A tyrosine at the end of an exposed strand marks one edge of this site, where the strand runs beside a helix bearing lysines and an arginine. The target is a putative AsnC-family transcriptional regulator from Thermogladius, possibly just one domain of it.

Target sequence: MEQNSNSDDKRLIASLIQNTRANISAISKKTGLSPTSIRNRLKRLIDKDMLQFKPLFSARMLGSEAALLRIKGGKREAVMRVLTMCNRVLGVMLVNDNEILAMVYGRDKREIASLVSFVKYIGENVDEVEIHYGRLPSDFMIPLKNDAPNCHTYMNDVNVNSFCGNCLPSLRRNRA

Starting design: DTEIEIYFEDVDDDDDDDVNRVRVKLILRRPGKRPQIITIYMDPDDPDDAEFLAEIIERFQRR

Predicted structure:
């Protein structure tokens, strides 16, 4: 196990959790690390996709309708890849080595149904989608991964806009 | 032209709560394509769940 500067990285991460708006000078005072060390560690973590800074928005703003999806069959790698990038997906994992479990959300029942349609489209020959419909607490905080859907980049020759053109309606409303 | 077959099945026989859950299976059949299944676990007496089922049916009847 590579434990070289991991204790310093853990102190840095802990400082960021307590105050994510802290500047490098404040982090240096709290951790004892030099500003140069902090910049280099942050750059390394970000460059390796081990750390990201993304805004969080409440479910009150983005939508509190939710569902747990269990997806059986189809092109699992394609589905996993797209769901990992999707702003409407709170989490995705492979379960039992052959099924995908995804927690999704939307503003209303139409947006949840659209996401189910999208999953079936991406997976092509999906055998079954199990749906457990529910709700998020309105103060649940949701990270946004992208400012626009880019699922078509990963789907090649797929008309994603017919399924996901408004998958982030709150962002469009906020930009009006 | 999509044909939807709908099946209801009780899930909780041992539940000592008043919650009544059913498993709803929608089997989507289209000519020349193999069937696909959508399964929804819902309380049929909960209007939010009933509205979601209706939205799913409407979406897949229209393609």
């Amino acid at each position: 196990m590579e434990q070289n500067s991991n204790s310093d990285d853990k102190r840095l991460i802990a400082s960021l959790i307590q105050n994510t708006r802290a500047n490098i000078s404040a982090i240096s005072k709290k951790t004892g690390l030099s500003p140069t060390s902090i910049r280099n560690r942050l750059k390394r973590l970000i460059d390796k996709d081990m750390l990201q800074f993304k805004p969080l928005f409440s479910a009150r703003m983005l939508g509190s309708e939710a569902a747990l999806l269990r997806i059986k069959g189809g092109k699992r790698e394609a589905v996993m890849r797209v769901l990992t990038m999707c702003n409407r997906v709170l989490g995705v994992m492979l379960v039992n080595d052959n099924e995908i479990l995804a927690m999704v959300y939307g503003r209303d029942k139409r947006e949840i149904a659209s996401l189910v349609s999208f999953v079936k489209y991406i997976g092509e020959n999906v055998d079954e989608v199990e749906i457990h419909y529910g709700r998020l607490p309105s103060d649940f905080m949701i990270p946004l991964k992208n400012d626009a859907p880019n699922c078509h980049t990963y789907m090649n020759d797929v008309n994603v806009n017919s399924f996901c053109g408004n998958c982030l309606p709150s962002l469009r409303r906020n930009r009006a | 032209d999509t044909e939807i077959e709908i099946y209801f099945e009780d899930v909780d026989d041992d539940d000592d709560d008043d919650v009544n859950r059913v498993r709803v299976k929608l089997i989507l059949r289209r000519p020349g394509k193999r069937p696909q299944i959508i399964t929804i676990y819902m309380d049929p007496d909960d209007p939010d769940d009933a509205e979601f089922l209706a939205e799913i049916i409407e979406r897949f009847q229209r393609r």

The design is a 63-residue minibinder that pairs its third strand with the target's strand and lays its helix against the target's helix. Every structure and binding effect here is inferred by computation, and none has been measured. Residues numbered above 100 belong to the target, and the rest to the binder. Each variant is built on the incumbent, the best design so far, and compared with it.

What happens when Y41L, D49G, E55S and R59N are made together? Y41 rests on E130 and H132, D49 grazes Y133, E55 lies against K109 and R110, and R59 touches A113 and hydrogen-bonds to S114, close to the like-charged R110.

The variant ranks lower, so the starting design stays. L41 and S55 keep the old contacts and the G49 backbone bonds to Y133, but N59 reaches only A113, and Q36 loses its bond to the V126 backbone. Shorter side chains may cover the target's helix less well, though no single mutation can be blamed.

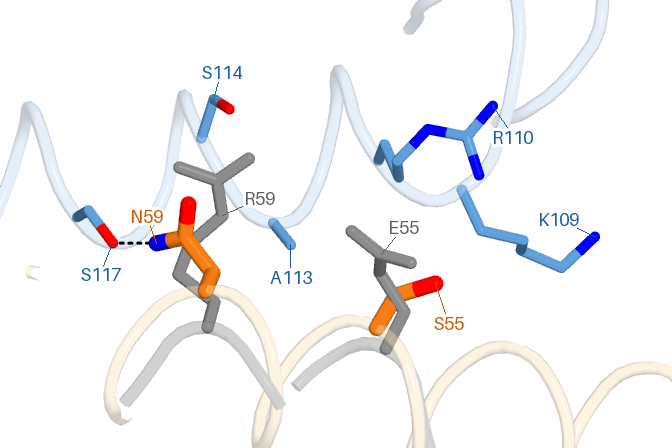
R59N and E55S near target K109, R110, A113 and S114, with old side chains gray, new ones orange and target residues blue. Here and below, any dashes link polar atoms that lie close in one sampled model; a bond that most other predictions lack is treated as absent in the text.

What does Y41Q do alone? The tyrosine lies across E130 and H132 while its backbone pairs with I131.

This is a poorer predicted binder, with no reliable docked arrangement, and it is dropped. Glutamine could make the same backbone bonds, so the loss probably reflects the ring's broad surface or its preference for a strand.

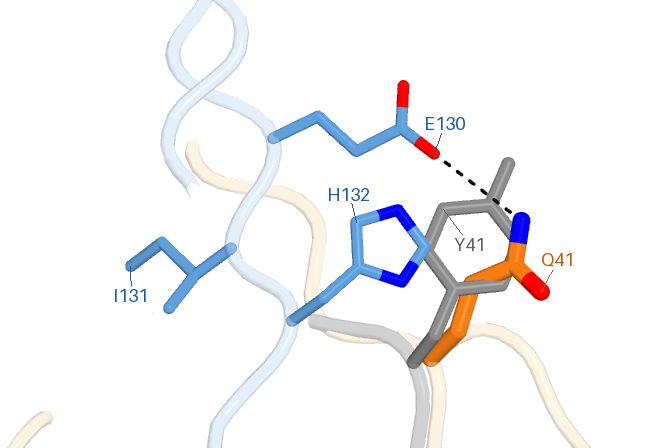
Y41Q beside target E130, I131 and H132.

How about R63Q, at the binder's last residue, where the arginine has no lasting contact with the target?

The variant ranks higher and becomes the incumbent. Q63 hydrogen-bonds to S117. A neutral amide plausibly suits this small polar partner, and it removes a positive charge near a helix that already carries several.

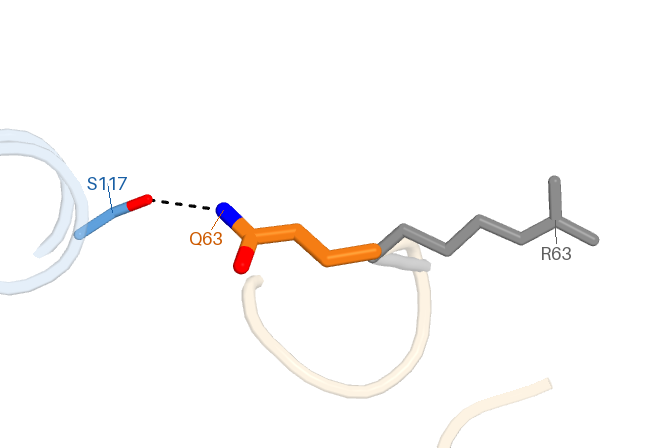
R63Q with target S117.

What comes of L28A, F52Q, E55M and I56S? L28, on the second strand, brushes K120. In the helix, F52 sits among K109, I112, I131 and Y133, E55 meets K109 and R110, and I56 touches A113.

Predicted binding is far weaker, and the variant is discarded. No dependable complex emerges. Three large hydrophobic side chains become small or polar at once, which may undermine both the interface and the binder's own core.

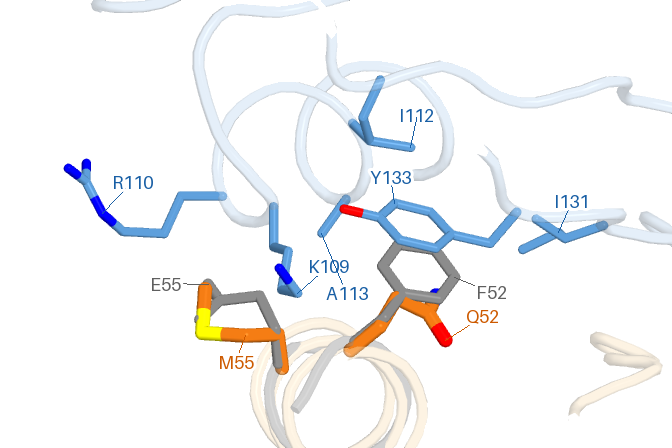
F52Q and E55M laid onto the earlier design's pose, near target K109, R110, I112, A113, I131 and Y133.

How does the design respond to R34N, I38Y, I40S and R59E? The loop residue R34 forms a salt bridge with D127, I38 contacts K120 and I131, I40 also contacts I131, and R59 meets A113 and S114.

It ranks far lower, with no trustworthy placement on the target, and the incumbent stands. Crowding at position 38, lost bulk at 40 and the removed salt bridge are all candidate causes.

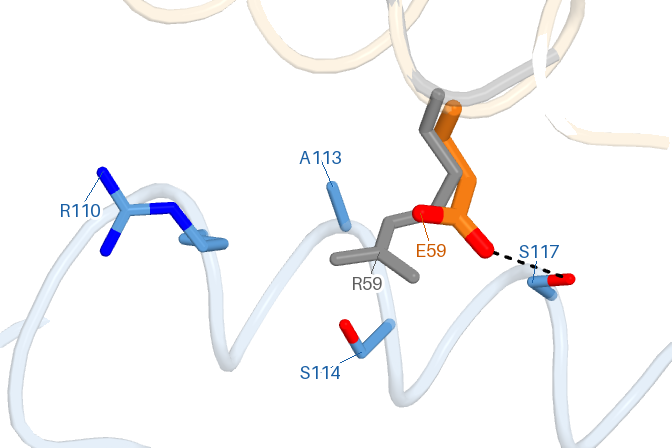
R59E near target R110, A113, S114 and S117.

What is the effect of R34K, I37V and E51W? R34 pairs with D127 and E51 with K109, while I37 leans on E128 and makes backbone bonds to D127 and V129.

The variant is predicted to bind more weakly and is set aside. K34 keeps the salt bridge and V37 the backbone bonds, but valine no longer reaches E128, and W51 only skims K109. T39 also loses its hydrogen bond to E128. The thinner contact with E128 and the missing charge partner for K109 may both contribute.

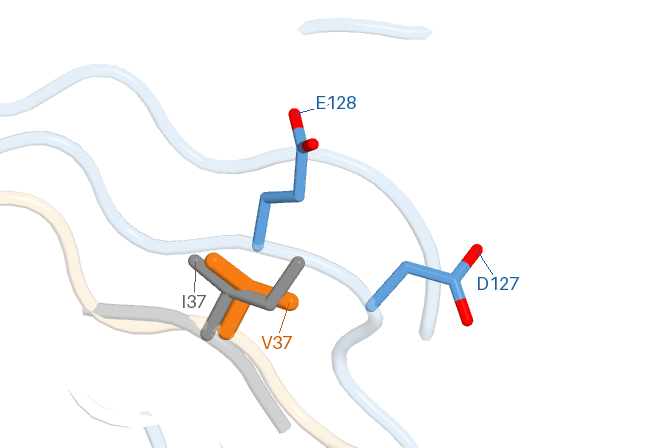
I37V beside target D127 and E128.

Where do R30K, R34S, I40L and Y41R lead? R30 sits near the like-charged K120, R34 pairs with D127, and I40 touches I131. Y41 covers E130 and H132, hydrogen-bonds to E130 and pairs its backbone with I131.

They give a poorer predicted binder, which is not kept. L40 still touches I131, but K30 and S34 make no steady contact, and R41 merely brushes I131. Arginine might seem a natural partner for E130, yet here it does not reproduce the ring's contacts.

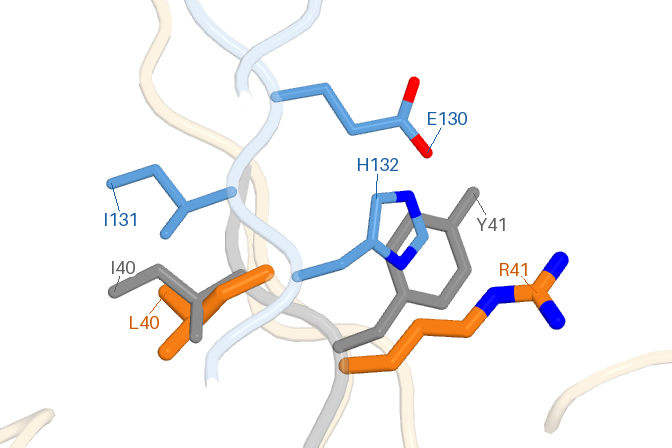
Y41R and I40L beside target E130, I131 and H132.

What about R34L, Q36K, Y41P and R59E? R34 pairs with D127, Q36 hydrogen-bonds to K120 and the V126 backbone, Y41 engages E130 through H132, and R59 meets A113 and S114.

This variant ranks far lower and is rejected. Its position on the target is uncertain. Proline lacks the backbone hydrogen used in strand pairing, and a lysine at 36 would face K120, so either could be responsible.

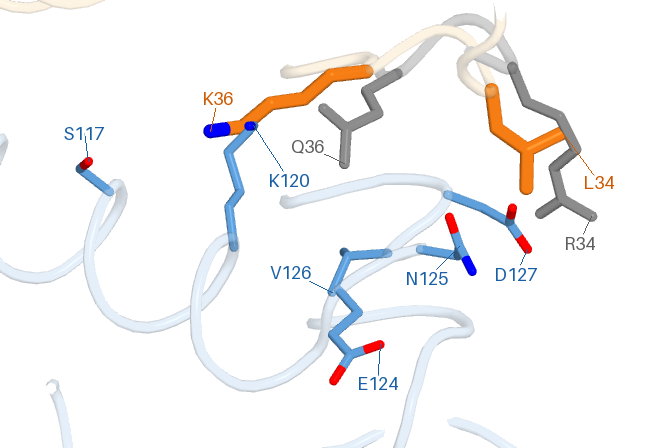
Q36K and R34L laid onto the earlier design's pose, near target K120, V126 and D127.

What follows from D12P, I40E, M42L and F60Y? D12 and M42 have no regular target contact, I40 touches I131, and F60 lies on V116, S117 and K120.

The result is a better predicted binder, and all four mutations are carried forward. E40 keeps the I131 contact and hydrogen-bonds to Y133, L42 settles against K109 and Y133, and D49 gains a salt bridge to K109. P12 stays clear, Y60 touches its neighbors only lightly, and Y41 loses its backbone bond to I131. A firmer hold around Y133 and K109 seems to outweigh the losses, although the mutations are not tested separately.

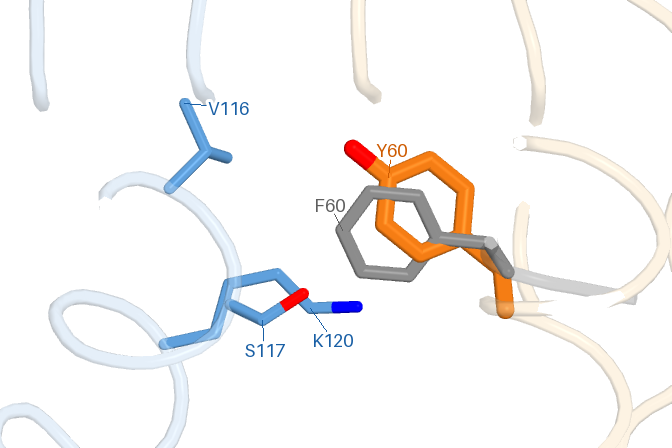
F60Y beside target V116, S117 and K120.

How do I4V, I6P and T39I fare? I4 and I6, on the first strand, make no consistent target contact. T39 touches E130 and forms backbone bonds with V129 and I131.

The variant is predicted to bind more tightly and takes over as incumbent. I39 keeps the backbone pairing and lies against both E128 and E130. Isoleucine favors strands and can cover the carbon stems of these glutamates, a plausible source of the gain. V4 and P6 stay off the interface, but an indirect effect remains possible.

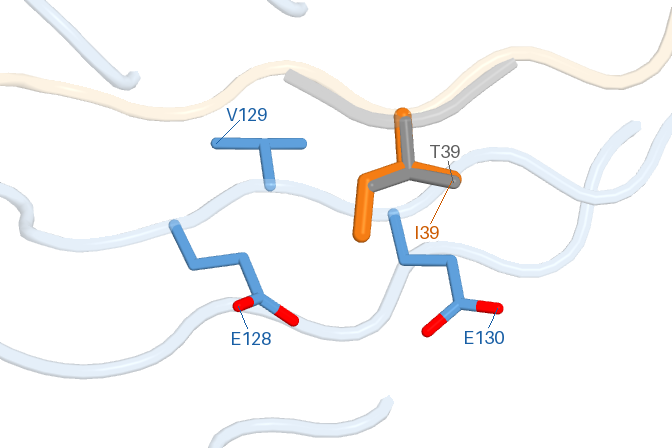
T39I beside target E128, V129 and E130.

What if R34K, P35A, E40D and L42D are combined? R34 pairs with D127 and P35 grazes it, E40 hydrogen-bonds to Y133, and L42 contacts K109 and Y133.

The combination ranks far lower, yields no convincing complex and is abandoned. Aspartate is short and a poor strand former, so it may miss Y133 from position 40 and cannot offer leucine's nonpolar surface at 42.

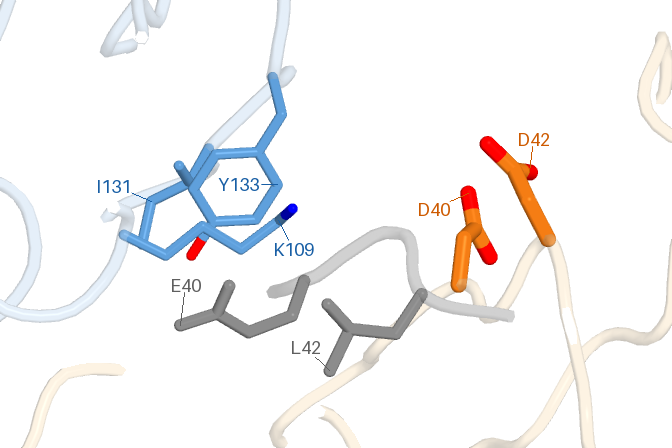
E40D and L42D laid onto the earlier design's pose, near target K109, I131 and Y133.

What becomes of the design with E40Y, Y41H, D49E and F52R? E40 bonds to Y133, Y41 covers E130 and H132, D49 pairs with K109, and F52 nestles among K109, R110, A113 and Y133.

It is a far poorer predicted binder, and the incumbent holds. The binding mode is unresolved. F52R is a natural suspect, since it would put a positive charge beside K109 and R110, but the other mutations may share the blame.

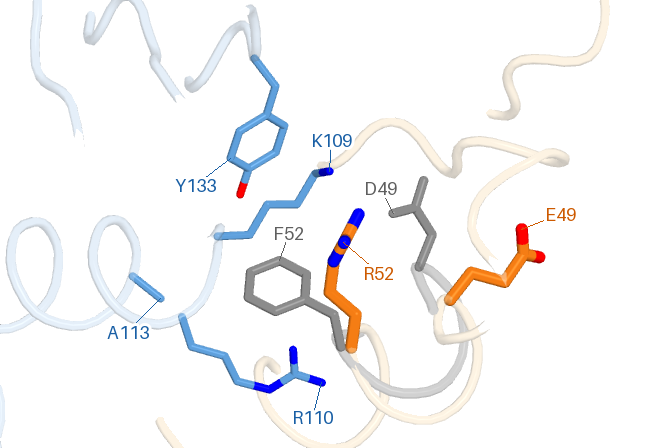
F52R and D49E laid onto the earlier design's pose, near target K109, R110, A113 and Y133.

How do Q36K, I38L, Y41H and E55M play out? Q36 bonds to the backbone of E124 and V126, I38 contacts K120 and V129, Y41 covers E130 and H132, and E55 forms a salt bridge with R110.

The variant ranks far lower and is passed over, with no credible docking to inspect. Adding a lysine and removing a glutamate probably worsens the charge match with the target's helix, while both other mutations alter the pairing strand.

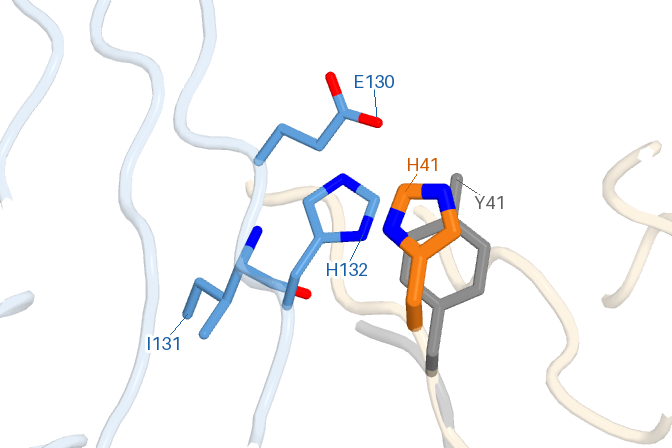
Y41H beside target E130, I131 and H132.

What do the loop mutations N20R, R30K and R34K bring? N20 has no stable target contact, R30 grazes E124, and R34 pairs with D127.

The ranking is about the same, so the incumbent remains. K34 preserves the salt bridge, while R20 and K30 make no steady contact. Either positive side chain appears acceptable at 34.

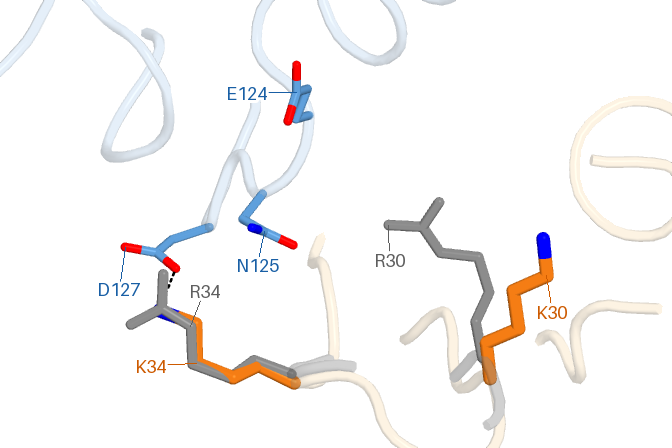
R34K and R30K near target E124, N125 and D127.

And what of R21M, R34K, P44M and R59M? R21 and P44 sit in loops without persistent target contacts, R34 pairs with D127, and R59 hydrogen-bonds to S114.

This variant ranks higher and is the new incumbent. M21 and M44 stay off the target, K34 only brushes N125, and M59 lightly touches A113 and S117. These contacts do not explain the gain. Removing positive charge near R110 could help, but the earlier variants with N59 or E59, which carry other mutations too, rank lower.

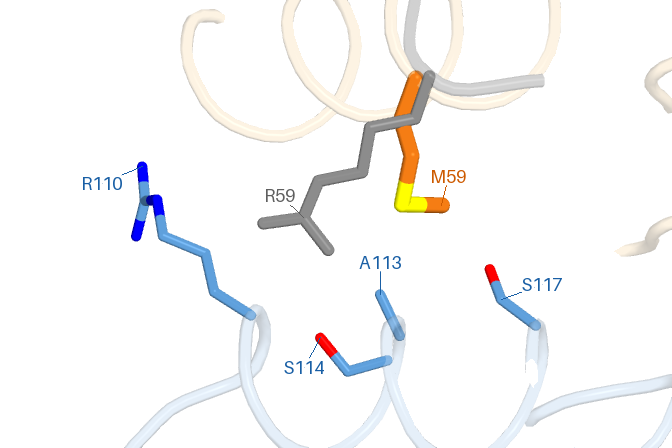
R59M near target R110, A113, S114 and S117.

What results from Q36Y, Y41L and D49M? Q36 hydrogen-bonds to K120 and the V126 backbone, Y41 bonds to E130 and rests on H132, and D49 pairs with K109.

The design is predicted to bind far more weakly, and the mutations are not retained. Y36 lies against K120 and D127 without the hydrogen bonds, L41 keeps the packing and regains backbone pairing with I131 but cannot bond to the E130 side chain, and M49 leaves K109. I38 also slips off K120 and V129. Nonpolar contact apparently fails to replace these polar links.

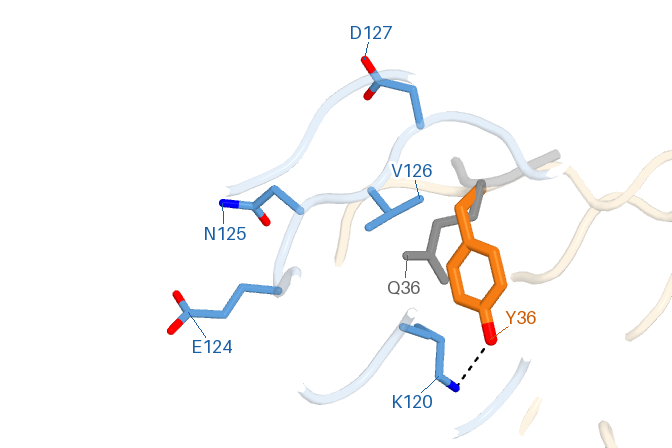
Q36Y near target K120, V126 and D127.

What does I27V do, at a second-strand position with no steady target contact?

Predicted binding is essentially unchanged, and the incumbent is kept. V27 also stays off the target, and the binder seems to tolerate the slightly smaller side chain.

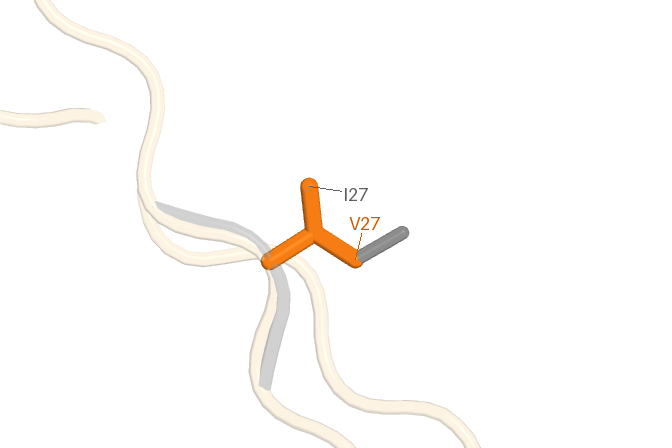
I27V, with no target residue close enough to be drawn.

The best design overall is the variant that adds R21M, R34K, P44M and R59M. It also carries I4V, I6P, D12P, T39I, I40E, M42L, F60Y and R63Q, and ranks far higher than the start, with a confidently modelled interface.

Final design: DTEVEPYFEDVPDDDDDDVNMVRVKLILRRPGKKPQIIIEYLDMDDPDDAEFLAEIIEMYQRQ

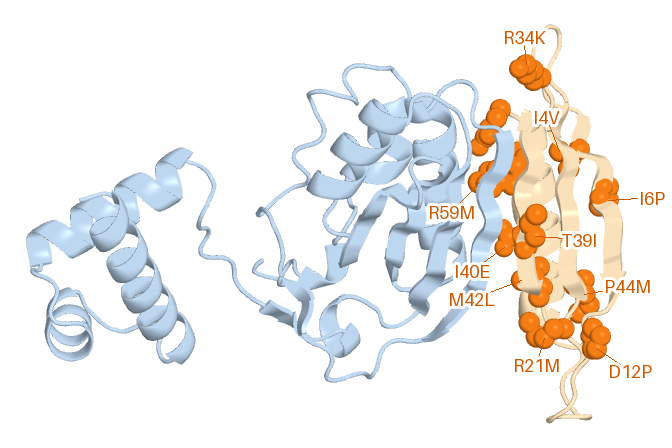
The final complex, with the target pale blue, the binder pale orange and side chains that differ from the start as orange spheres.

For this target, the predictions favor a binder strand that pairs with D127 through I131, with isoleucines at 37, 38 and 39 covering E128, E130, V129 and K120. They favor a hydrogen-bonding amide at 36 for K120 and the V126 backbone, and tyrosine at 41 over E130 and H132. Around Y133, the preferred set is glutamate at 40, leucine at 42 and phenylalanine at 52. Facing the target's helix, acidic residues at 49 and 55 complement K109 and R110, a ring at 60 meets K120, and neutral glutamine at 63 reaches S117 and K120.

The predictions disfavor replacing Y41, putting proline or aspartate in the pairing strand, stripping hydrophobic bulk from the binder's helix, and placing positive charge at 36 or 52. Only the Y41 and position 63 preferences rest on single mutations, so the others are inferences from grouped changes and modelled contacts.